The starting design is a nanobody (VHH) that sits against a largely helical face of its target, an addiction module antidote protein.

Target sequence: MKRHDDAVVEMLRQDPGMALDYLRAAFDELDEQGGEAAFLMALRHVVEAQGGMAVVAERAKVSRESLYRALSPKGNPTLRTMTAVIKATGIQFHDLMHVH

Starting nanobody: QVQLVESGGGLVQPGGSLRLSCAASGFDFDEYSFYWVRQPPGKGLEWVSGIFRFGDGTIYADSVEGRFTIIRDNDKKMVYLQMTSLKTEDTAVYYCAKGSFLTVLGRLDYEGQGTQVTVSS

Co-folded model of the target and the binder:
């Protein structure tokens, strides 16, 4: 059976403009229990839709290994890494904070 | 009290169509994503389709893509599953579930009894 994660990545590939709305939805729940891990998973989905770890890592100027680790379920990326990765997907970090 | 009530199931022939409904109450409908999941006879639950709270985002399992359409109506607090080109392997109890990012990534909340769909000659 196709995994839910795979279906989400397919949706984001078909409609790249939806990535901001998707990340905002995950960001809205960041303060909930488990919300940090859920946000990293959502960002991983966007990264996979944008060409995958290697492509985004190059744009963000981080190693592929560091990006993979950062976006794992137990990842703890620095604010600098998080901002660089989000920017590499074509999204400004402050746009997640300004939902209106 | 949170409620999700499924309806619209029945007996149909292969190739037929059916529309399932899910009536939601007791929570802020607009803040949630919704899913259809199903349980075929003697098997576990499998996800079928989902619709995100921002309206344009829909996802489908491979087995139903192109045949099923998930729809939400925020004014009526309803979720629908329009099924066409039904096959015998679509026979299952269908459940409506609400989700957020926390529940979508972990598990879905099933609160209704489901509705039986039987596709048989």
């Amino acid at each position: 059976m196709k995994r839910h994660d795979d279906a989400v990545v397919e949706m984001l590939r078909q409609d790249p403009g939806m990535a901001l709305d998707y990340l905002r939805a995950a960001f809205d729940e960041l303060d909930e229990q488990g919300g940090e891990a859920a946000f990293l998973m959502a960002l991983r989905h966007v990264v996979e839709a944008q060409g995958g770890m290697a492509v985004v890592a190059e744009r963000a100027k981080v190693s592929r290994e560091s990006l993979y680790r950062a976006l794992s379920p137990k990842g703890n990326p620095t604010l600098r890494t998080m901002t660089a990765v989000i920017k590499a997907t074509g999204i400004q970090f402050h746009d997640l904070m300004h939902v209106h | 009290q949170v409620q999700l009530v499924e309806s619209g199931g029945g007996l149909v022939q292969p190739g037929g169509s059916l529309r399932l409904s899910c009536a939601a109450s007791g929570f802020d409908f607009d803040e949630y994503s919704f899913y259809w999941v199903r349980q075929p006879p003697g098997k576990g639950l499998e996800w079928v389709s989902g619709i995100f709270r921002f309206g344009d985002g829909t996802i489908y399992a491979d087995s139903v893509e192109g045949r099923f359409t998930i729809i939400r109506d925020n004014d009526k607090k309803m979720v629908y599953l329009q099924m066409t080109s039904l096959k015998t392997e679509d026979t299952a109890v269908y459940y409506c579930a609400k989700g957020s990012f926390l529940t979508v990534l972990g598990r879905l909340d099933y609160e209704g009894q489901g509705t039986q769909v039987t596709v048989s000659s």

Numbering runs sequentially along each chain and follows no antibody scheme. All structures are computed, and every effect on binding is a judgement drawn from the predicted interface, with nothing measured.

Three binder phenylalanines, F52, F54 and F101, gather around target Y22, between them covering the target's M11, M18, D21, A25, A26 and A42. Binder Y35, W47, I59 and V104 meet target H4, while binder D62 pairs with target K2. On the target's acidic side, D28 forms a salt bridge with binder R53, and E29 hydrogen-bonds to the binder backbone at F101 and L102. Each candidate is built from and compared with the reference, the best design so far, which is initially this one.

## Candidate 1: L102A, T103R

With L102A and T103R, the nanobody is predicted to bind worse. In the reference, L102 rests against target E32 and A38, whereas T103 has no steady partner. The candidate cannot be placed reliably on the target, so its contacts offer no explanation.

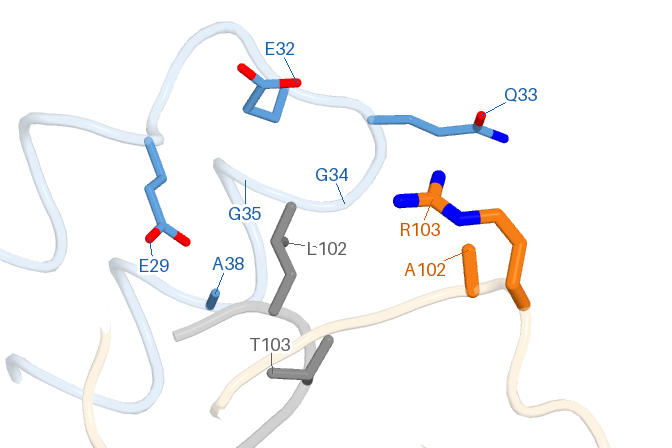
L102A and T103R overlaid on the reference pose near target E29, E32 and A38, with old side chains gray, new ones orange and target residues blue. Only one of the repeated predictions is pictured each time, with dashes for its possible hydrogen bonds; some don't hold up in repeat predictions, and the text doesn't count them.

## Candidate 2: F52M, G57L, F101Y

Combining F52M, G57L and F101Y is expected to hurt greatly. Binder F52 and F101 both lie against target Y22, and G57 only grazes target M11 and M18. No clear binding mode emerges, perhaps because one ring is lost and the other brings a hydroxyl into mostly nonpolar surroundings.

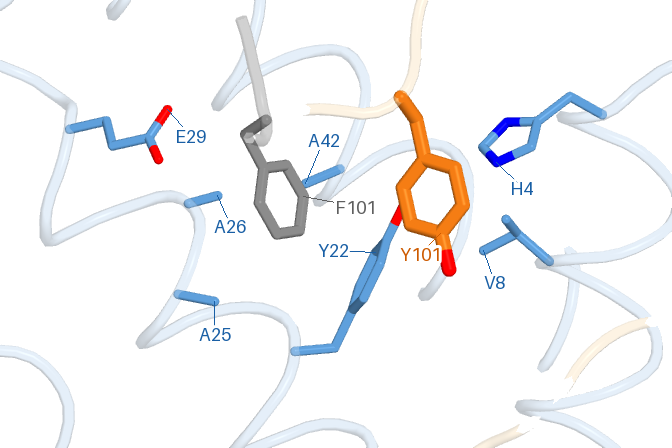
F101Y overlaid on the reference pose beside target Y22, A25, A26 and A42.

## Candidate 3: F54V, F101W, L105F

The replacements F54V, F101W and L105F are expected to give a much weaker binder. Valine may be too short to cover target M18, D21, Y22 and A25 as F54 does, and tryptophan may overfill the site of F101. Binder L105 has no stable contact to lose. The new arrangement is uncertain.

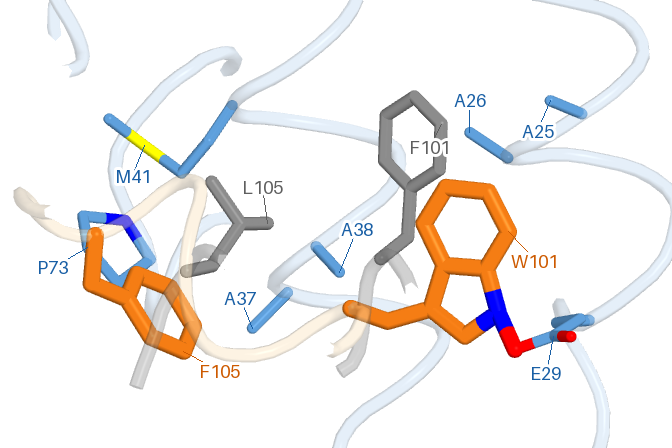
F101W and L105F with target A25, E29, A38 and M41.

## Candidate 4: F54S, F101W, T103R

A design carrying F54S, F101W and T103R is predicted to bind far worse. The same two phenylalanines on target Y22 and A25 are replaced, one now by a small polar residue. Disturbed packing is a plausible cause, though there is no dependable pose to confirm it.

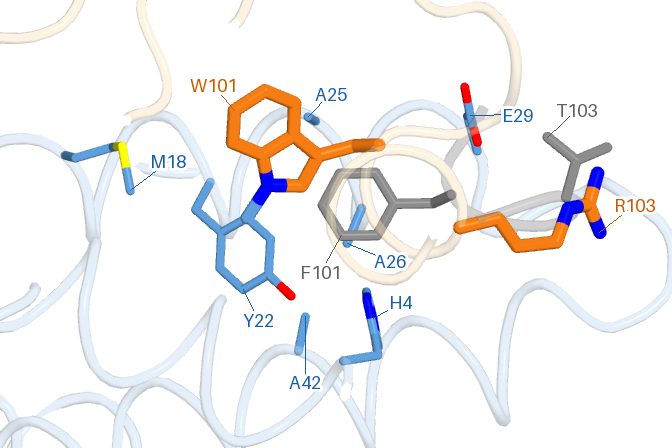
F101W and T103R with target Y22, A25, A26 and E29.

## Candidate 5: F52G, F54S, F101W

Together, F52G, F54S and F101W are expected to hurt severely. The binder's whole aromatic cluster around target Y22 changes, and its position becomes unclear. Glycine and serine offer little nonpolar surface, and a larger ring at 101 apparently cannot compensate.

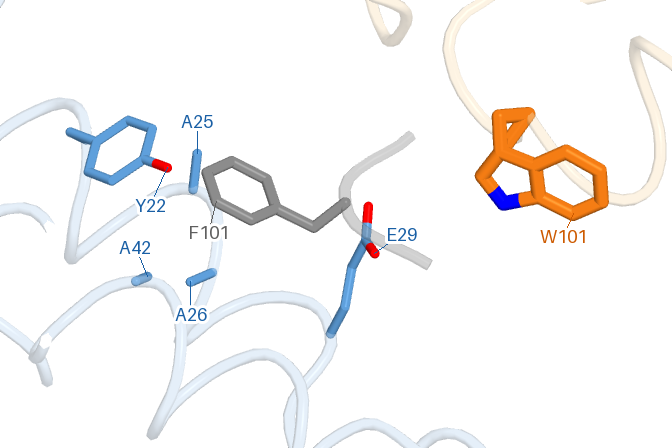
F101W overlaid on the reference pose among target Y22, A25, A26 and A42.

## Candidate 6: Y35D, R53W, F54V

Y35D, R53W and F54V yield what is expected to be a weaker binder. They remove the tyrosine hydrogen-bonded to target H4, the charge paired with target D28 and a ring lying on target Y22. Any of these losses could matter, and the new contacts are unresolved.

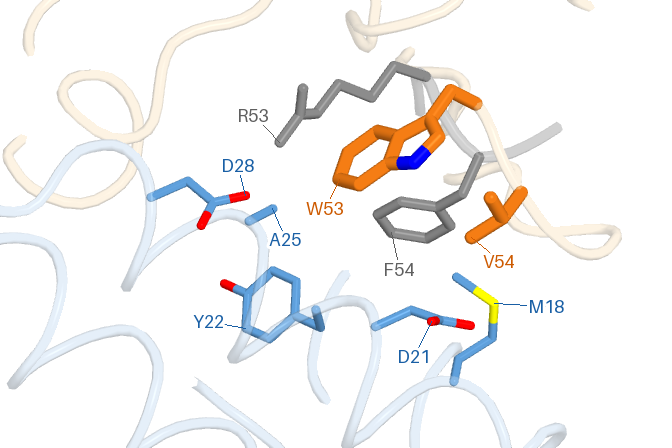
F54V and R53W with target M18, D21, Y22 and D28.

## Candidate 7: F52M, D56L, F101M

The nanobody is predicted to bind much worse with F52M, D56L and F101M. Binder D56 only brushes target M18, so suspicion falls on the two lost rings. Flexible methionine may cover target Y22 less well than flat phenylalanine, but the modelled complex is too uncertain to show this.

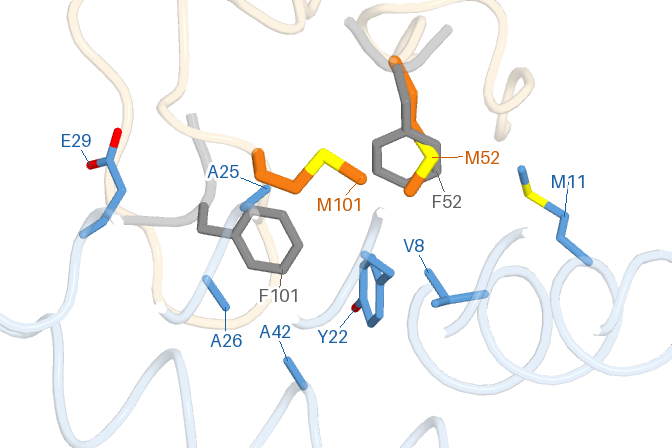
F101M and F52M with target M11, Y22, A25 and A42.

## Candidate 8: D56G, T103R

With D56G and T103R, the nanobody is predicted to bind better. Glycine gives up the faint contact with target M18, while arginine, unlike threonine, lightly reaches target E29, the E32 to G35 stretch and A38. The pose shifts: binder F52 leaves target M11 and gains M18, D21 and A25, as binder F54 withdraws from target M18 and Y22.

A positive charge plausibly suits this acidic region, and glycine may let its own loop adjust. However, T103R also appears in candidates 1 and 4, so it cannot take the credit alone. Both replacements pass into the new reference.

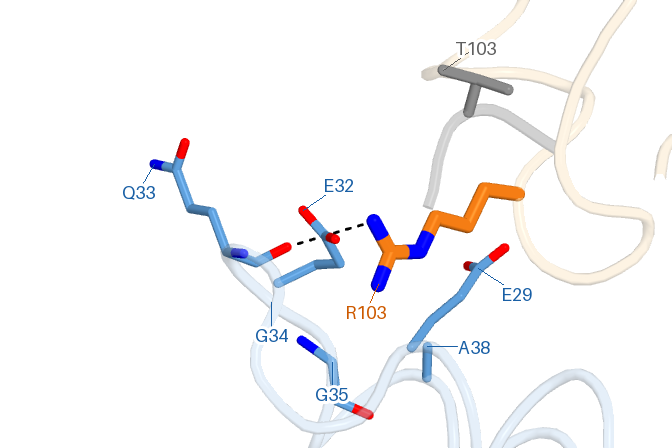
T103R with target E29, E32, Q33 and A38.

## Candidate 9: F52L, T58I, S100Y

Introducing F52L, T58I and S100Y is expected to hurt greatly. Binder F52 now spans target M18, D21, Y22 and A25, whereas T58 and S100 only skim target M11 and E29, respectively. Leucine may cover too little, or tyrosine may crowd the helix; without a reliable pose, neither explanation can be singled out.

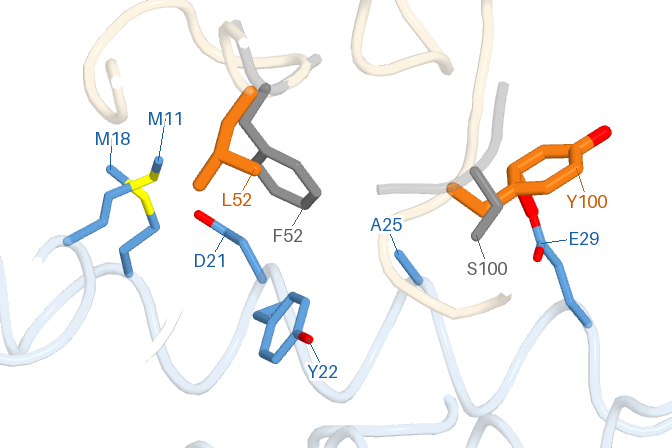
F52L and S100Y with target M18, Y22, A25 and E29.

## Candidate 10: F52W, R53L, R103K

A much weaker binder is expected from F52W, R53L and R103K. Leucine cannot keep the salt bridges that R53 now makes with target D21 and D28, and tryptophan enlarges a well-surrounded ring. Lysine preserves the charge near target E29 and E32. Where the new side chains settle is unclear.

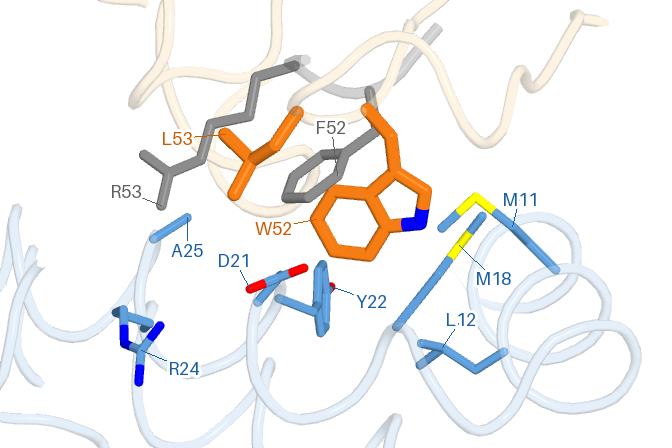
F52W and R53L with target M18, D21, Y22 and A25.

## Candidate 11: D28T, L102A, V104P

D28T, L102A and V104P leave predicted binding about the same. Binder position 28 has no steady contact before or after, and proline touches target H4 as valine does. At 102, alanine retains target A38 and A42 but releases Y22 and A26, suggesting that leucine's extra reach is dispensable here. The reference remains candidate 8.

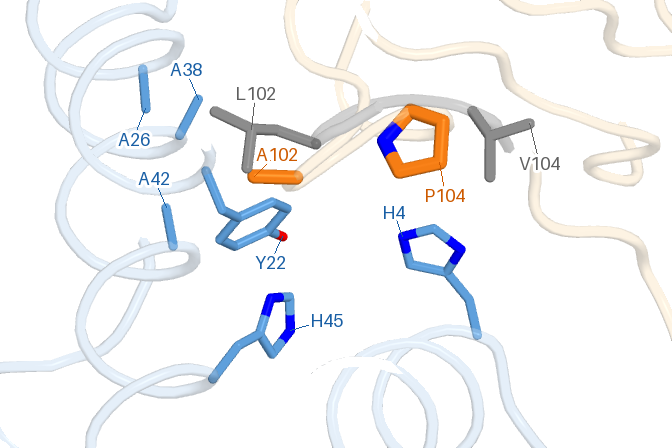
L102A and V104P with target H4, Y22, A38 and A42.

## Candidate 12: F52K, T58W

The design with F52K and T58W is predicted to bind far worse. Lysine puts a charge where F52 covers target M18, Y22 and A25, which is probably costly despite target D21 nearby. Tryptophan adds bulk where T58 grazes target M11. No convincing placement results.

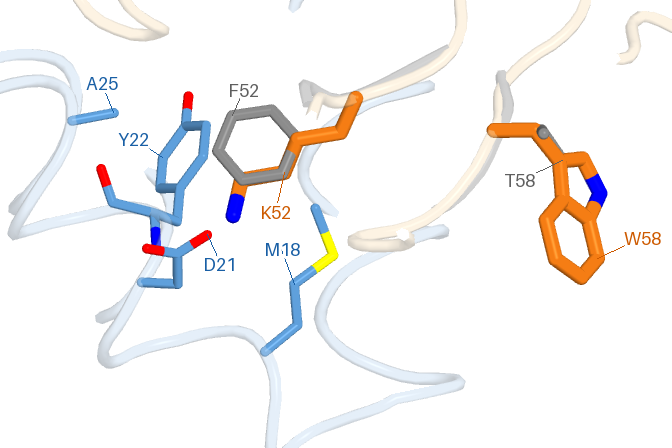
F52K and T58W overlaid on the reference pose near target M18, D21, Y22 and A25.

## Candidate 13: S100H, L102A, L105V

The replacements S100H, L102A and L105V are expected to give a much stronger binder. Where serine scarcely reaches target E29, histidine lies against target Y22, A25 and A26, hydrogen-bonds to the backbone of Y22 and uses its own backbone to bond to E29. Binder A102 leaves target Y22 and A26 and sits on A38, M41 and A42. Position 105 still lacks a steady partner.

Elsewhere, binder Y32 gains contact with target E29 and E32, binder I59 and V104 lose target H4, and binder E31 approaches the like-charged target D28. Since L102A brings no evident gain in candidate 11, histidine is the likeliest contributor, perhaps using room that leucine vacates, although it is never tested alone. This candidate becomes the reference.

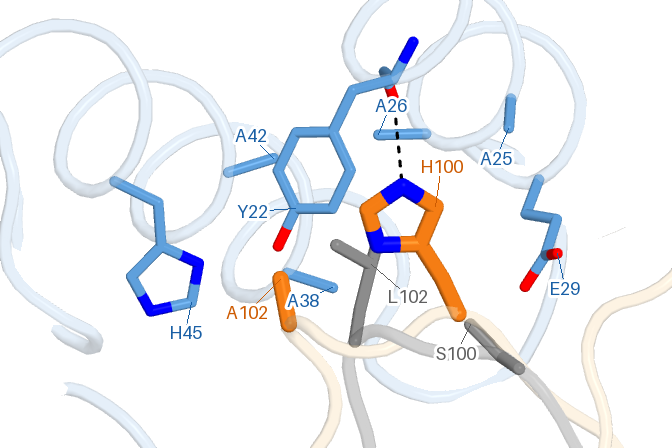
L102A and S100H with target Y22, A25, A26, E29 and A42.

## Candidate 14: Y32R, H100D

Y32R with H100D is expected to hurt severely. The binder loses the tyrosine that hydrogen-bonds to target E32 and the histidine ring seated on target Y22, A25 and A26. Aspartate may also be repelled by target E29, though the resulting geometry is uncertain.

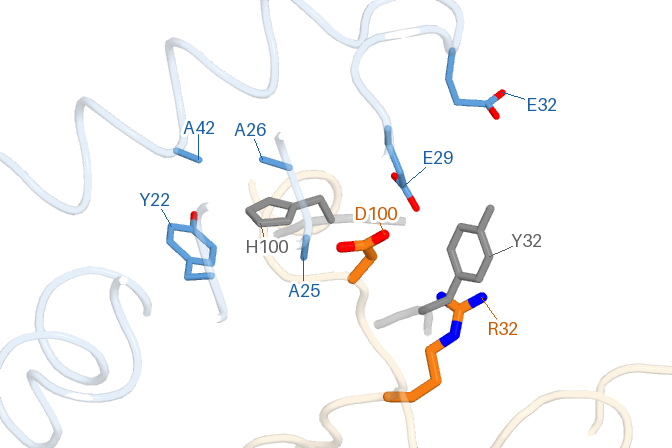
H100D and Y32R with target Y22, A25, E29 and E32.

## Candidate 15: Y32H, R53M, I59R

The nanobody is predicted to bind much worse with Y32H, R53M and I59R. Besides replacing the tyrosine on target E29 and E32, these remove the charge paired with target D21 and D28 and introduce one over the nonpolar target A7, V8 and M11. That mismatch is a reasonable explanation, but no trustworthy pose supports it.

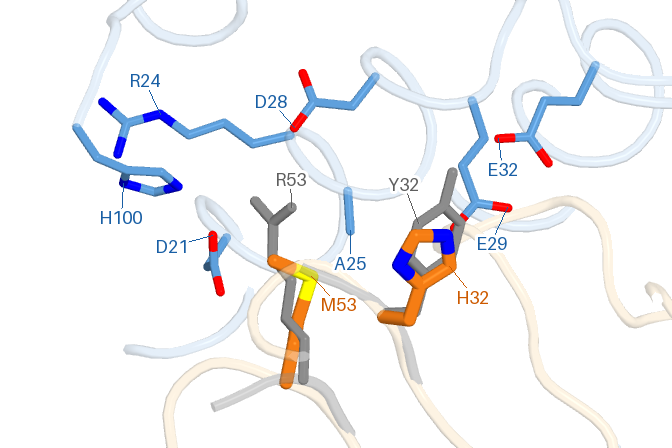
R53M and Y32H overlaid on the reference pose near target D21, D28, E29 and E32.

## Candidate 16: F52G, H100T

A far weaker binder is expected from F52G and H100T. Both original rings press against target Y22 and A25. Glycine has no side chain and threonine a short, branched one, so much of that packing is probably lost. The candidate finds no well-defined position.

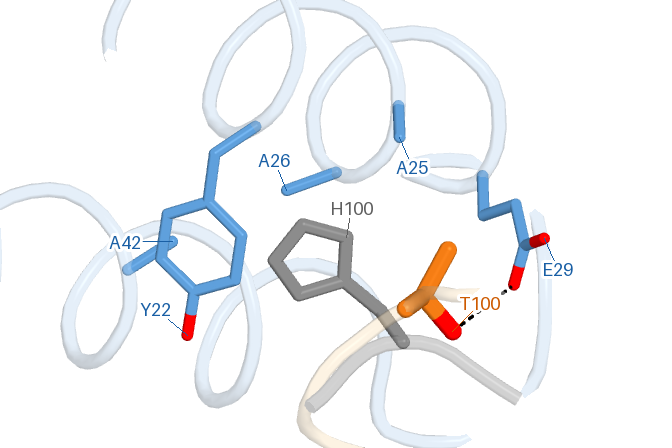
H100T with target Y22, A25, A26 and E29.

## Candidate 17: F101L, A102W

With F101L and A102W, the design is predicted to bind far worse. In the reference, F101 touches target V8, M11 and Y22, and its backbone hydrogen-bonds to target H4; leucine keeps only M11 and Y22. Tryptophan retains target A38 and A42, loses M41 and spreads onto Y22, A25 and A26.

The hydrogen bond to the backbone of target Y22 passes from binder H100 to W102. The histidine now leans on target E29, and binder Y32 loses its contacts. The larger residue thus seems to compete with its neighbours for surface they already cover.

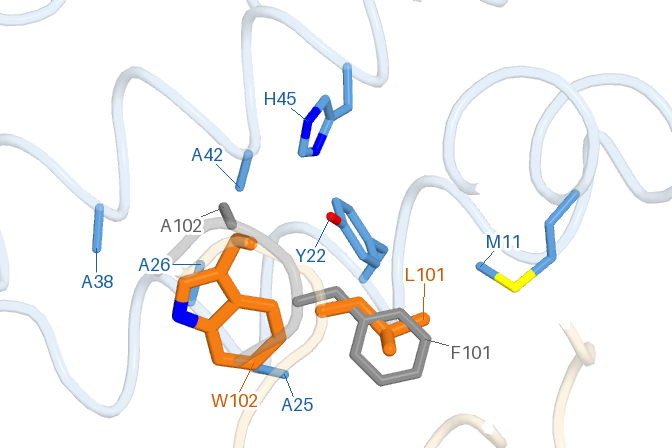
A102W and F101L with target M11, Y22, A26 and A42.

## Candidate 18: H100I, A102H

The pair H100I and A102H is expected to hurt greatly. Isoleucine's side chain cannot hydrogen-bond to the backbone of target Y22, and histidine brings polar bulk to alanine's site on target A38, M41 and A42. The pose is unresolved, but a histidine two positions along apparently does not substitute for the original.

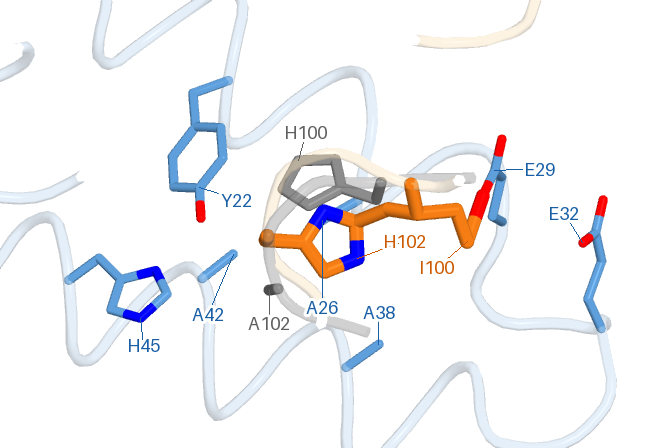
A102H and H100I with target Y22, A26, A38 and A42.

## Candidate 19: Y32A, S33M, V104P

A design carrying Y32A, S33M and V104P is predicted to bind better. Alanine gives up tyrosine's contacts with target E29 and E32, while methionine reaches target A25 from a position where serine has no steady partner. Neither residue at 104 makes a lasting contact, but binder V105 now rests on target H4.

Binder D109 moves away from the like-charged target E32, although binder E65 nears target E10 and binder H100 loses its backbone bond to target E29. Added nonpolar packing may outweigh the lost hydrogen bonds, but the replacements are not separated. All three are kept.

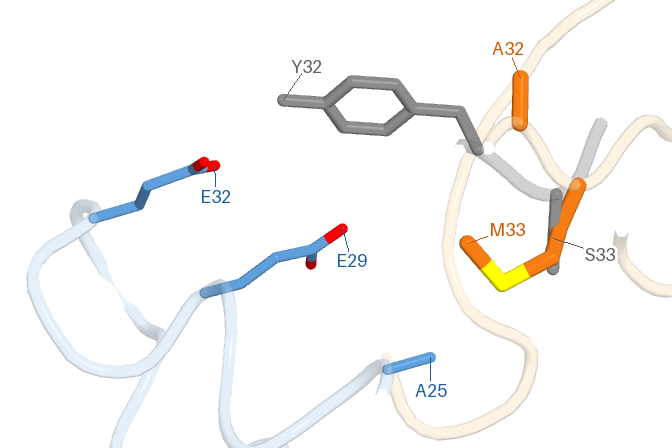
Y32A and S33M with target A25, E29 and E32.

## What the target wants from a binder

Candidate 19 is the best design overall and is predicted to bind far better than the start, with a confidently modelled interface. It carries Y32A, S33M, D56G, S100H, L102A, T103R, V104P and L105V.

Final sequence: QVQLVESGGGLVQPGGSLRLSCAASGFDFDEAMFYWVRQPPGKGLEWVSGIFRFGGGTIYADSVEGRFTIIRDNDKKMVYLQMTSLKTEDTAVYYCAKGHFARPVGRLDYEGQGTQVTVSS

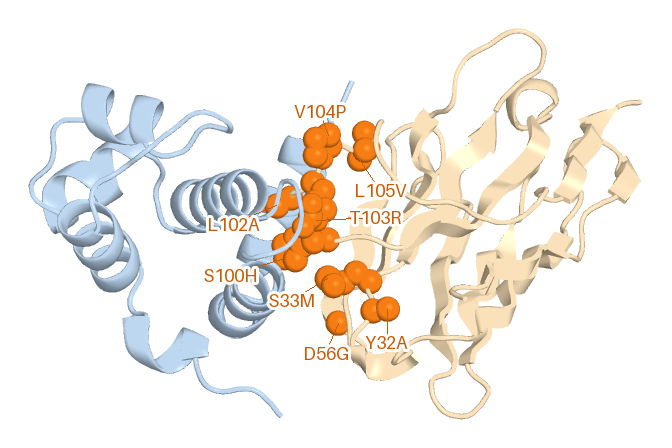
The final complex, with the target pale blue, the binder pale orange and side chains that differ from the start as orange spheres.

The predictions favor closely fitting rings around target Y22: binder F52 toward target M18 and A25, binder F101 toward target V8 and M11, and a histidine at binder position 100 that both packs and hydrogen-bonds. In the favored design, nonpolar residues extend this core, with a small A102 on target A38, M41 and A42, M33 on target A25, and I59 on target A7, V8 and M11. Binder Y35, W47 and V105 surround target H4.

At the edges, the predictions favor complementary charge. Binder R53 pairs with target D21 and D28, binder R103 with target E29 and E32, and binder E65 with target K2.

They disfavor designs that replace F52, F101, R53 or the binder's H100, put large rings at 102, or bring charge onto the nonpolar patches. Because every candidate combines replacements, these preferences are firmer for the combinations than for any single position.